Designing a minibinder against a bacterial PIN domain nuclease

The target is a bacterial PIN domain nuclease, or possibly one domain of it: MKLRHLLDTVIFVDHLNGIALATAWLGSVPDGQAAISAVTRAEVLVGTDEGDRPSVLSLLGKYPCLPVTVEVADRAAGMRQRHGWKLPGAFQAALAEEHGLRLVTRNTKDFSPEKHAFVLVPYKL

The starting binder is: SEEKEKEKEKLFVEMFEVAENNFKETVKEELAEAEKGDPEEAKEDILASLKKFVKFIKEQEKKYGKGKEAKKKKKALDLYQKILDSN

All structures and binding outcomes here are computed predictions, not laboratory measurements.

1. Problem: The binder's Glu33, on helix 1, forms salt bridges with target Lys2 and Arg4. Its Lys52, on helix 2, lies against target Gly27 and Ser28, hydrogen-bonds to the Val29 backbone and pairs with Asp31. Would p.Glu33Asp with p.Lys52Asn mature affinity? Solution: No, predicted affinity erodes sharply. Asp33 keeps its salt bridges, while Asn52 bonds to the backbone of target Gly27 and Ser28, touches Pro30 and gives up Asp31. Shorter side chains may fit less comfortably, but their effects cannot be separated.

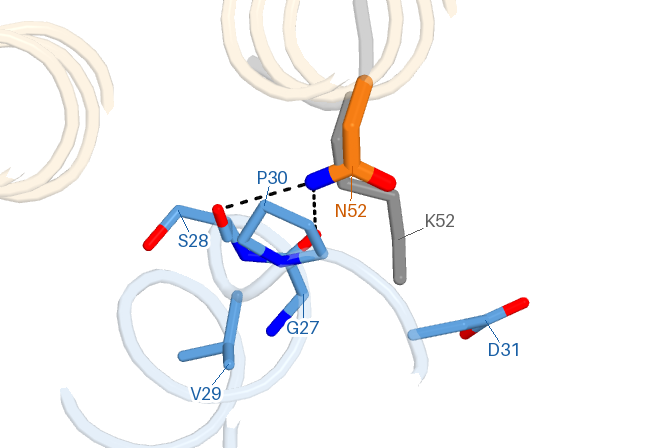
Binder p.Lys52Asn beside target Gly27 to Asp31, with the old side chain gray, the new one orange and target residues blue. Each close-up shows one of several predicted models, with close polar atoms joined by dashes; the description keeps to bonds found in a majority of the models.

2. Problem: Binder Glu25, on helix 1, grazes target Leu120, and Lys75, on helix 3, has no lasting target contact. What would you expect from p.Glu25Gln with p.Lys75Glu? Solution: Expect stronger binding, probably; this variant becomes the current lead. Gln25 only brushes target Arg102 and Glu75 stays clear, so the contacts do not explain the gain.

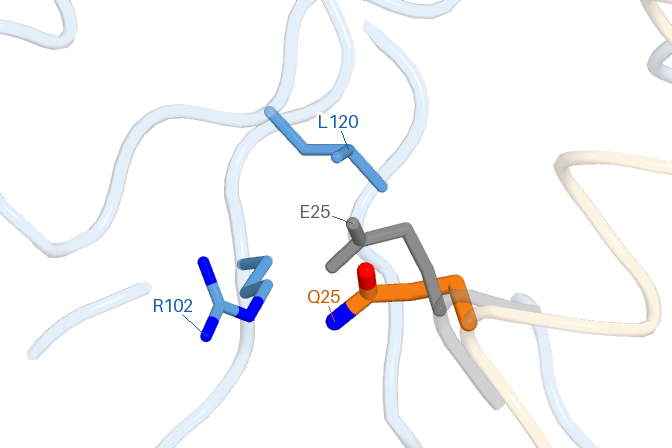
Binder p.Glu25Gln near target Arg102 and Leu120.

3. Problem: Binder Glu30, on helix 1, pairs with target Arg4, and Phe56, on helix 2, covers target Thr23, Ala24 and Gly27. True or false: with p.Glu30Lys and p.Phe56Leu, the binder falls behind the current lead. Solution: True, it is predicted to bind far less well. Lys30 puts a positive charge beside target Arg4, and Leu56 trades Thr23 for Ser28. Charge repulsion and the missing aromatic ring could both contribute.

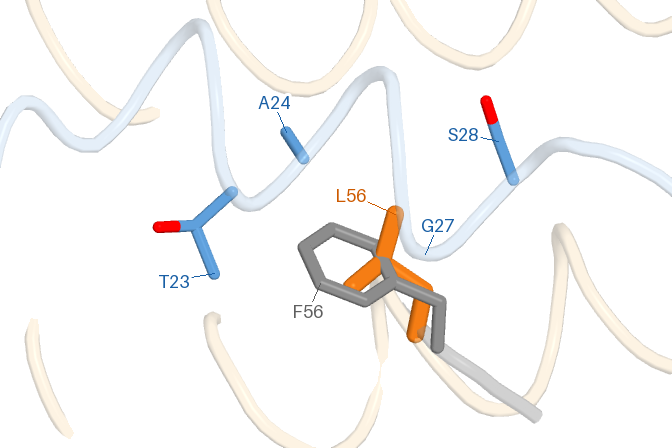
Binder p.Phe56Leu with target Thr23, Ala24, Gly27 and Ser28.

4. Problem: Binder Leu79, on helix 3, makes no steady contact with the target. Does p.Leu79Asn gain or lose affinity? Solution: It loses predicted affinity. Asn79 also stays away from the target, so the cause may be internal: asparagine is polar and suits a helix less well than leucine.

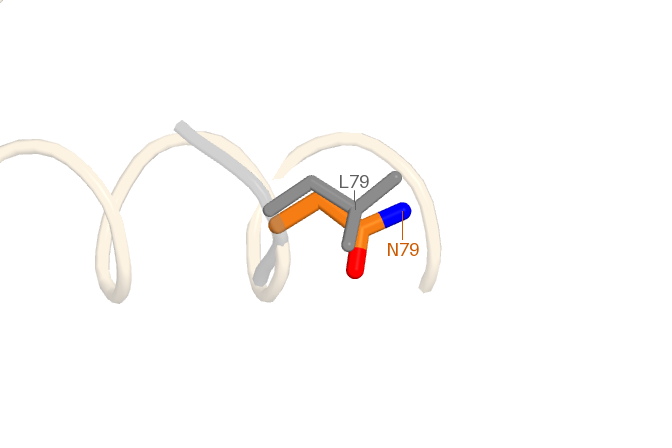
Binder p.Leu79Asn, with no target residue close enough to draw.

5. Problem: Binder Met15, on helix 1, rests on target Ala20 and Ala24, and Asp45, on helix 2, touches target Met1. Would p.Met15Ala with p.Asp45Glu make the complex more or less stable? Solution: Much less stable in the prediction, which no longer places the binder reliably. Alanine probably cannot cover the small target side chains as methionine does, though Glu45 may share the blame.

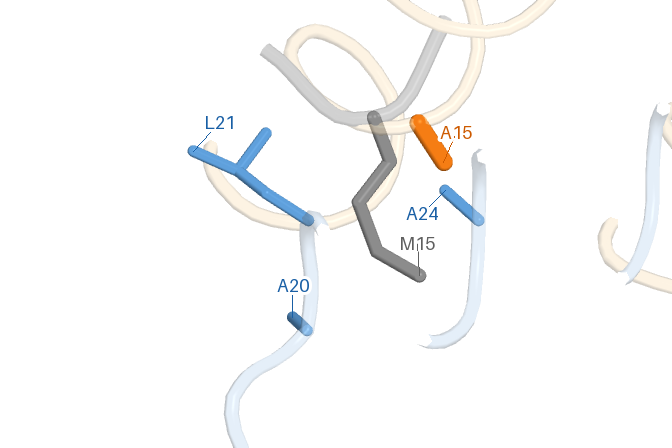
Binder p.Met15Ala with target Ala20, Leu21 and Ala24.

6. Problem: Binder Lys52 still spans target Gly27 to Val29 and pairs with Asp31. Is p.Lys52Gln an affinity-maturing change? Solution: Yes, predicted affinity rises, and this becomes the current lead. Gln52 hydrogen-bonds to the target's Gly27 backbone and lies along Ser28, Val29 and Pro30. The Asp31 salt bridge thus appears dispensable. A neutral amide with more reach than asparagine may suit this turn from helix into loop.

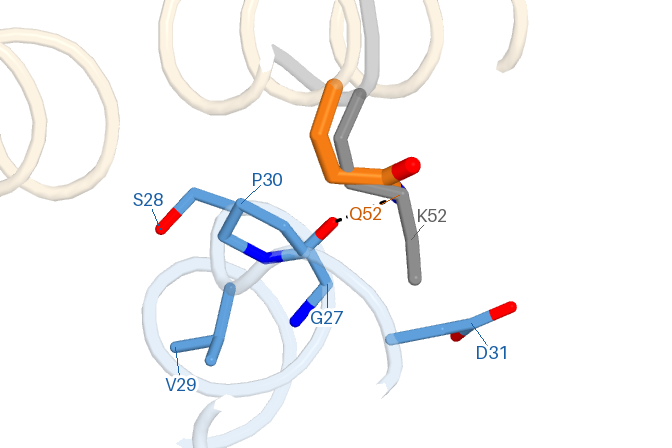
Binder p.Lys52Gln beside target Gly27 to Asp31.

7. Problem: On binder helix 1, Val18 nestles among target Leu21, Ala24, Trp25 and Tyr123, Ala19 skims Ala24 and Ser28, and Glu33 pairs with Arg4. What should we expect from p.Val18Leu, p.Ala19Gln and p.Glu33Thr together? Solution: Expect much weaker binding. The binder shifts: Leu18 meets target Val121 and Tyr123, Gln19 bonds to the Pro122 backbone, and Thr33 has no partner. Binder Leu11 and Met15 leave the target's alanines, suggesting that added bulk dislodges helix 1.

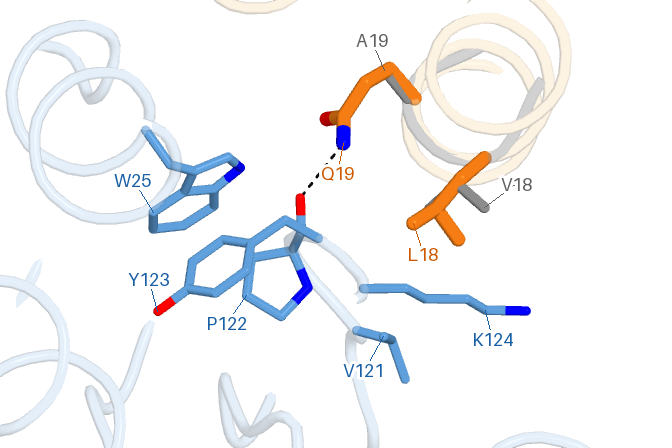
Binder p.Val18Leu and p.Ala19Gln near target Trp25 and Val121 to Lys124, with the old binder laid onto the new pose.

8. Problem: On binder helix 2, Phe53 just reaches target Ser28, while Phe56 covers Thr23, Ala24 and Gly27. True or false: p.Phe53Leu with p.Phe56Gln leaves the binder trailing the current lead. Solution: True, predicted binding is far weaker. Leu53 loses touch with the target, and Gln56 keeps Ala24 and Gly27 but not Thr23. Either ring may matter; a flat aromatic face plausibly suits a helix surface made of small residues.

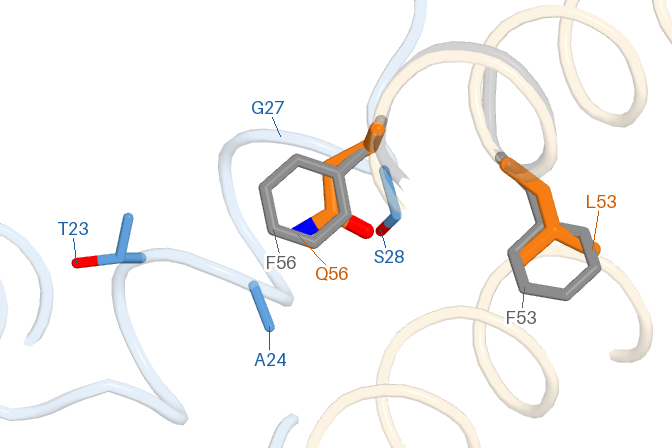
Binder p.Phe56Gln and p.Phe53Leu with target Thr23, Ala24, Gly27 and Ser28.

9. Problem: Binder Phe53 has only that glancing contact with target Ser28. Does p.Phe53Glu alone gain or lose affinity? Solution: It loses a great deal of predicted affinity. Glu53 grazes the same serine, so target contacts offer no explanation. The phenylalanine may support the binder's own core, where a charge would be costly.

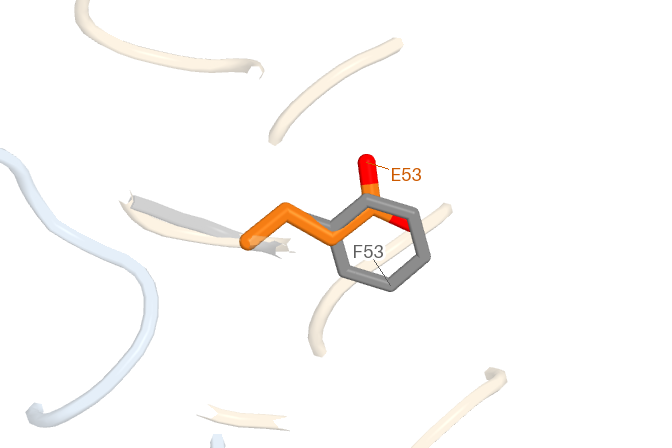
Binder p.Phe53Glu, with no target residue close enough to draw.

10. Problem: Binder Asn22, on helix 1, leans on target Trp25 and hydrogen-bonds to Ser28. With p.Asn22Leu, is the complex more or less stable? Solution: Less stable, as modelled. Leu22 touches target Trp25, Ser28 and Val29, but its side chain cannot hydrogen-bond, and binder Gln52 loses Val29. This spot seems to value a polar partner over extra hydrophobic surface.

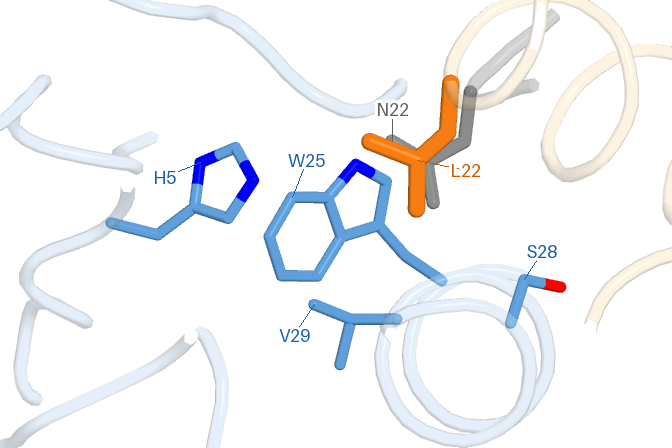
Binder p.Asn22Leu with target His5, Trp25, Ser28 and Val29.

11. Problem: Binder Ala19 sits lightly against target Ala24 and Ser28. Would p.Ala19Gln by itself mature affinity? Solution: No, predicted affinity drops steeply. Gln19 again bonds to the target's Pro122 backbone, the binder shifts, and its Leu11 and Met15 lose their alanine contacts. This replacement alone is enough to produce the kind of displacement seen in variant 7, probably because the original pose leaves little room here.

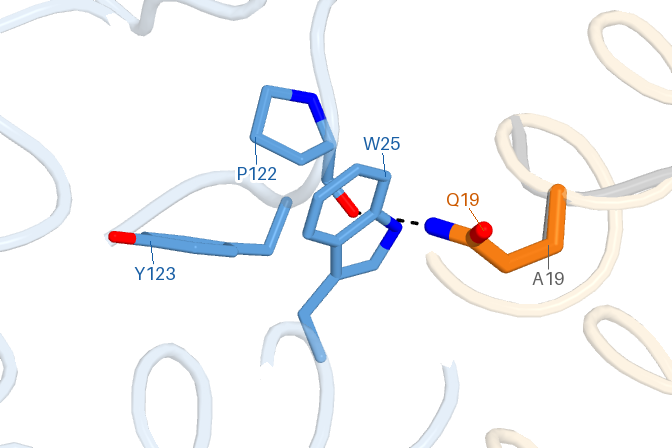
Binder p.Ala19Gln near target Trp25, Pro122 and Tyr123, with the old binder laid onto the new pose.

12. Problem: Binder Glu35, on helix 1, and Ala42, on helix 2, have no regular target partners, while Asp45 now pairs with target Arg4. What would you expect from p.Glu35Lys, p.Ala42Ser and p.Asp45Val? Solution: Expect stronger binding, probably; all three carry forward in the current lead. Lys35 and Ser42 stay clear, and Val45 merely brushes target Arg4 and Gln33. Binder Glu33 loses its Arg4 salt bridge, but Asn22 gains a hydrogen bond to target Trp25, Gln25 settles on Leu120 and Glu41 meets Lys2. The benefit may come from this resettling, with no single replacement identifiable as the cause.

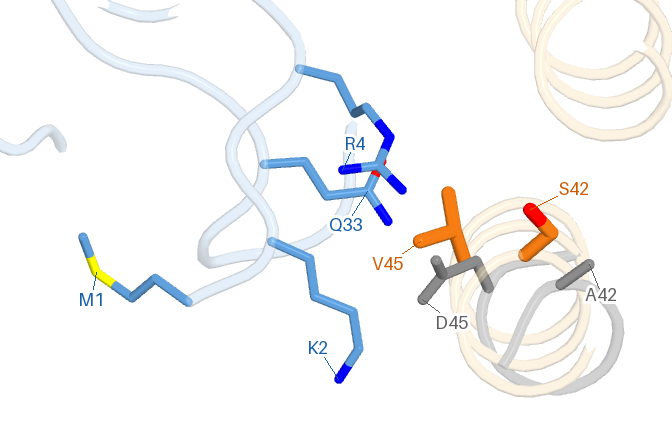
Binder p.Asp45Val and p.Ala42Ser near target Met1, Lys2, Arg4 and Gln33.

13. Problem: Binder Val18 fits against target Leu21, Ala24 and Trp25. Binder Glu41, on helix 2, touches target Lys2 and pairs with Arg4. True or false: with p.Val18Ile and p.Glu41Gln, the binder no longer matches the current lead. Solution: True, it is predicted to bind much less well. Ile18 keeps the same neighbors, whereas Gln41 loses the salt bridge and scarcely reaches Lys2. The missing charge is a plausible cause, though crowding by isoleucine remains possible.

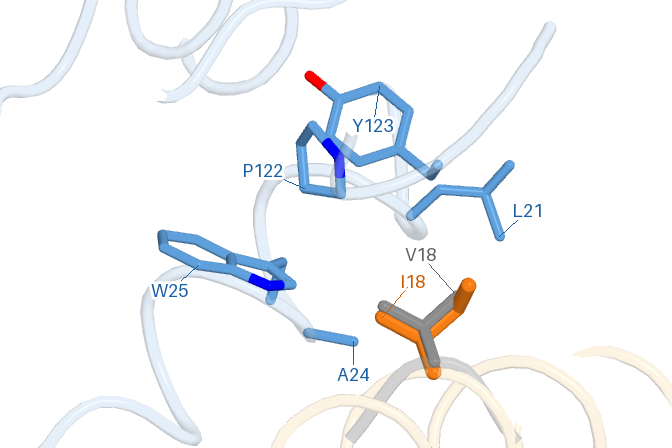
Binder p.Val18Ile with target Leu21, Ala24, Trp25, Pro122 and Tyr123.

14. Problem: Binder Phe56 now lies over target Ala24 and Gly27. Does p.Phe56Tyr gain or lose affinity? Solution: Neither; predicted affinity is about unchanged, and the current lead keeps phenylalanine. Tyr56 covers the same residues, suggesting that the ring does the work and the hydroxyl adds little.

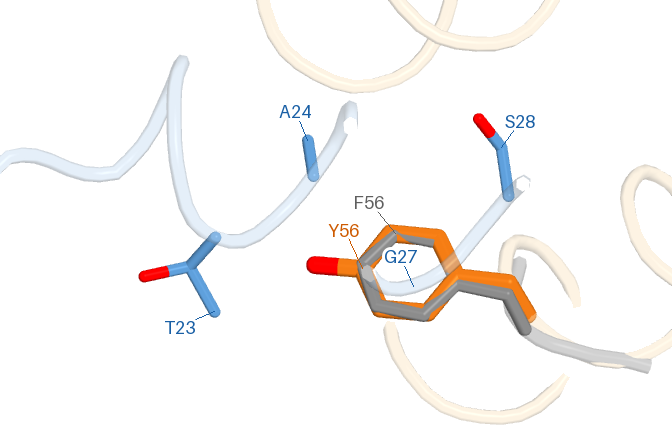
Binder p.Phe56Tyr with target Thr23, Ala24, Gly27 and Ser28.

15. Problem: On binder helix 1, Leu11 touches target Ala20, and Met15 spans Ala20 and Ala24. Binder Glu44, on helix 2, has no steady partner on the target. Would p.Leu11Phe, p.Met15Ile and p.Glu44Leu make the complex more or less stable? Solution: Far less stable, by prediction. Phe11 keeps Ala20, Ile15 reaches only Ala24, and Leu44 makes no lasting contact. Binder Val18 also loses target Leu21. Branched isoleucine may lack methionine's reach, but the other replacements could contribute.

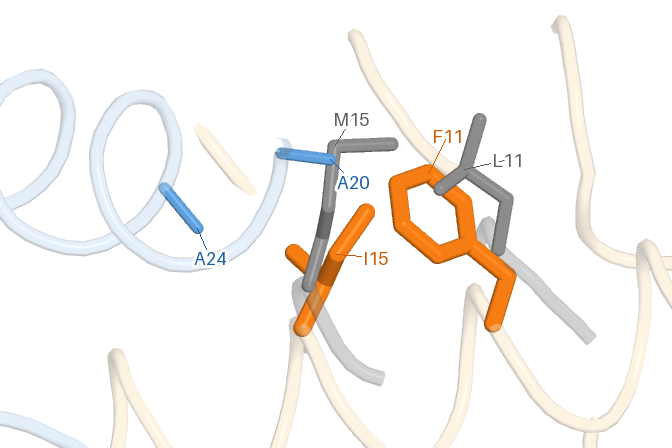
Binder p.Met15Ile and p.Leu11Phe with target Ala20 and Ala24.

16. Problem: Binder Gln25 rests on target Leu120, and Val45 skims target Arg4 and Gln33. Would p.Gln25Leu with p.Val45Asn count as affinity maturation? Solution: No, predicted affinity erodes heavily. Leu25 only grazes Leu120, and Asn45 just reaches target Met1. Binder Glu41 loses target Lys2 and Arg4, and Asn22 loses its bond to Trp25, so the damage may be largely indirect.

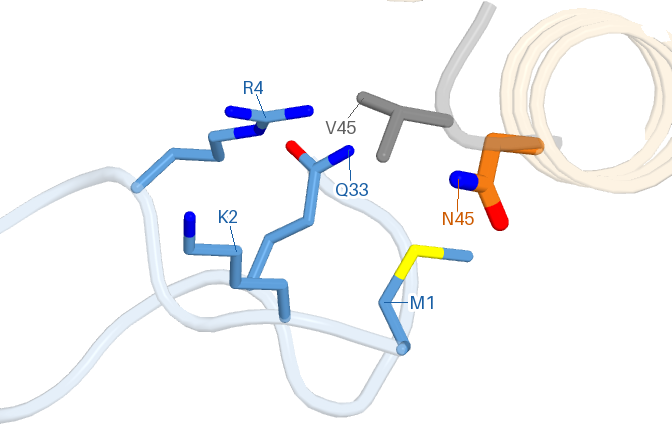
Binder p.Val45Asn near target Met1, Lys2, Arg4 and Gln33.

17. Problem: With binder Gln25 against target Leu120, what would you expect from p.Gln25Leu alone? Solution: Expect weaker binding, likely. Leu25 keeps the Leu120 contact, yet binder Glu41 again parts from target Lys2 and Arg4, which may explain the loss. The decline is milder than in variant 16, suggesting that Asn45 adds a cost there.

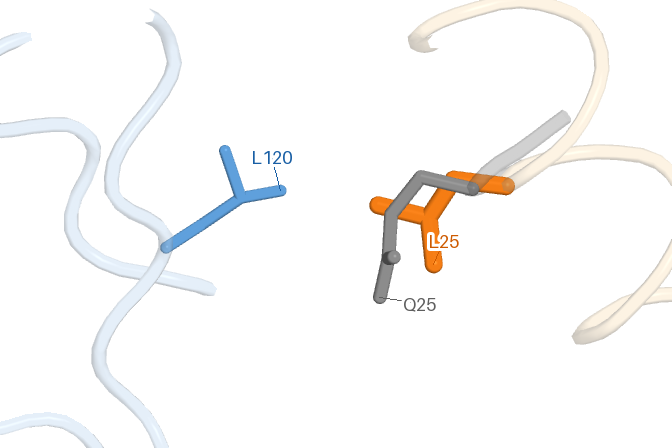
Binder p.Gln25Leu beside target Leu120.

18. Problem: Binder Ala19 skims target Ala24 and Ser28, Gln25 touches Leu120, and Phe53 grazes Ser28. True or false: p.Ala19Asp, p.Gln25His and p.Phe53Gln together leave the binder behind the current lead. Solution: True, predicted binding is far poorer, and no dependable arrangement of the complex emerges. Enlarging position 19 and making position 53 polar both echo earlier losses, but their shares cannot be separated.

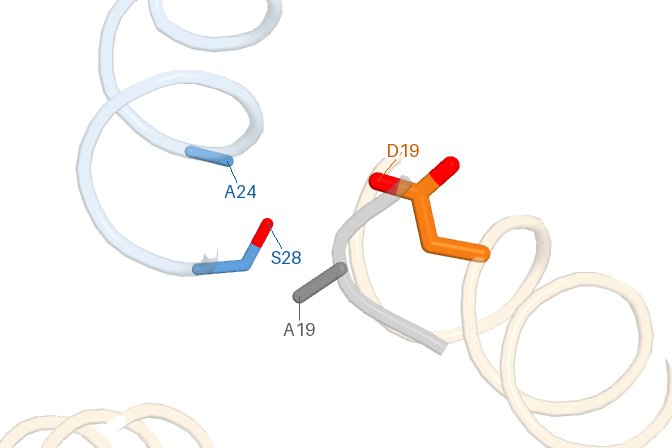
Binder p.Ala19Asp near target Ala24 and Ser28, with the variant laid onto the earlier design's pose.

The best design is variant 12, carrying p.Glu25Gln, p.Glu35Lys, p.Ala42Ser, p.Asp45Val, p.Lys52Gln and p.Lys75Glu. It is predicted to bind far better than the start, with a confidently modelled interface.

Its sequence is: SEEKEKEKEKLFVEMFEVAENNFKQTVKEELAEAKKGDPEESKEVILASLKQFVKFIKEQEKKYGKGKEAKKKKEALDLYQKILDSN

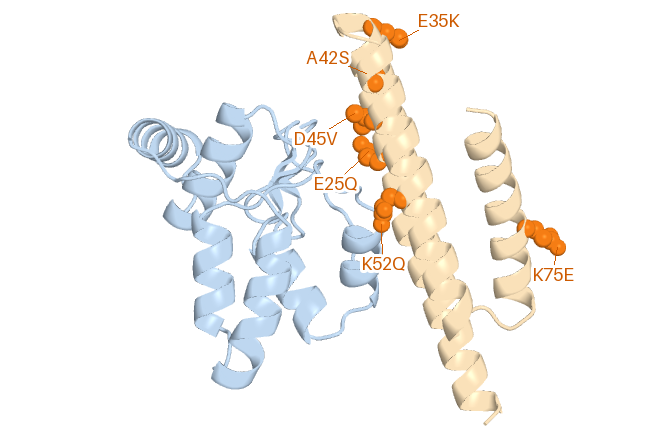
The final complex, with the target pale blue, the binder pale orange and side chains that differ from the start as orange spheres.

The predictions favor a close hydrophobic fit to the target helix from Ala20 to Gly27, supplied by binder Leu11, Met15, Val18 and an aromatic ring at 56, either phenylalanine or tyrosine. Beside this patch they favor amides: binder Asn22 bonding to target Trp25 and Ser28, Gln52 bonding to the Gly27 backbone and following the loop, and Gln25 against Leu120. Acidic binder residues meet the target's basic ones, with Glu29 at Arg102 and both Glu30 and Glu41 at Arg4, although support for those charges comes only from contacts and combined replacements.

The predictions also favor keeping binder position 19 small and retaining Phe53 and Leu79, which probably support the fold. They argue against leucine at 22 or 25 and, more tentatively, against shortening Met15 or placing a positive charge beside target Arg4.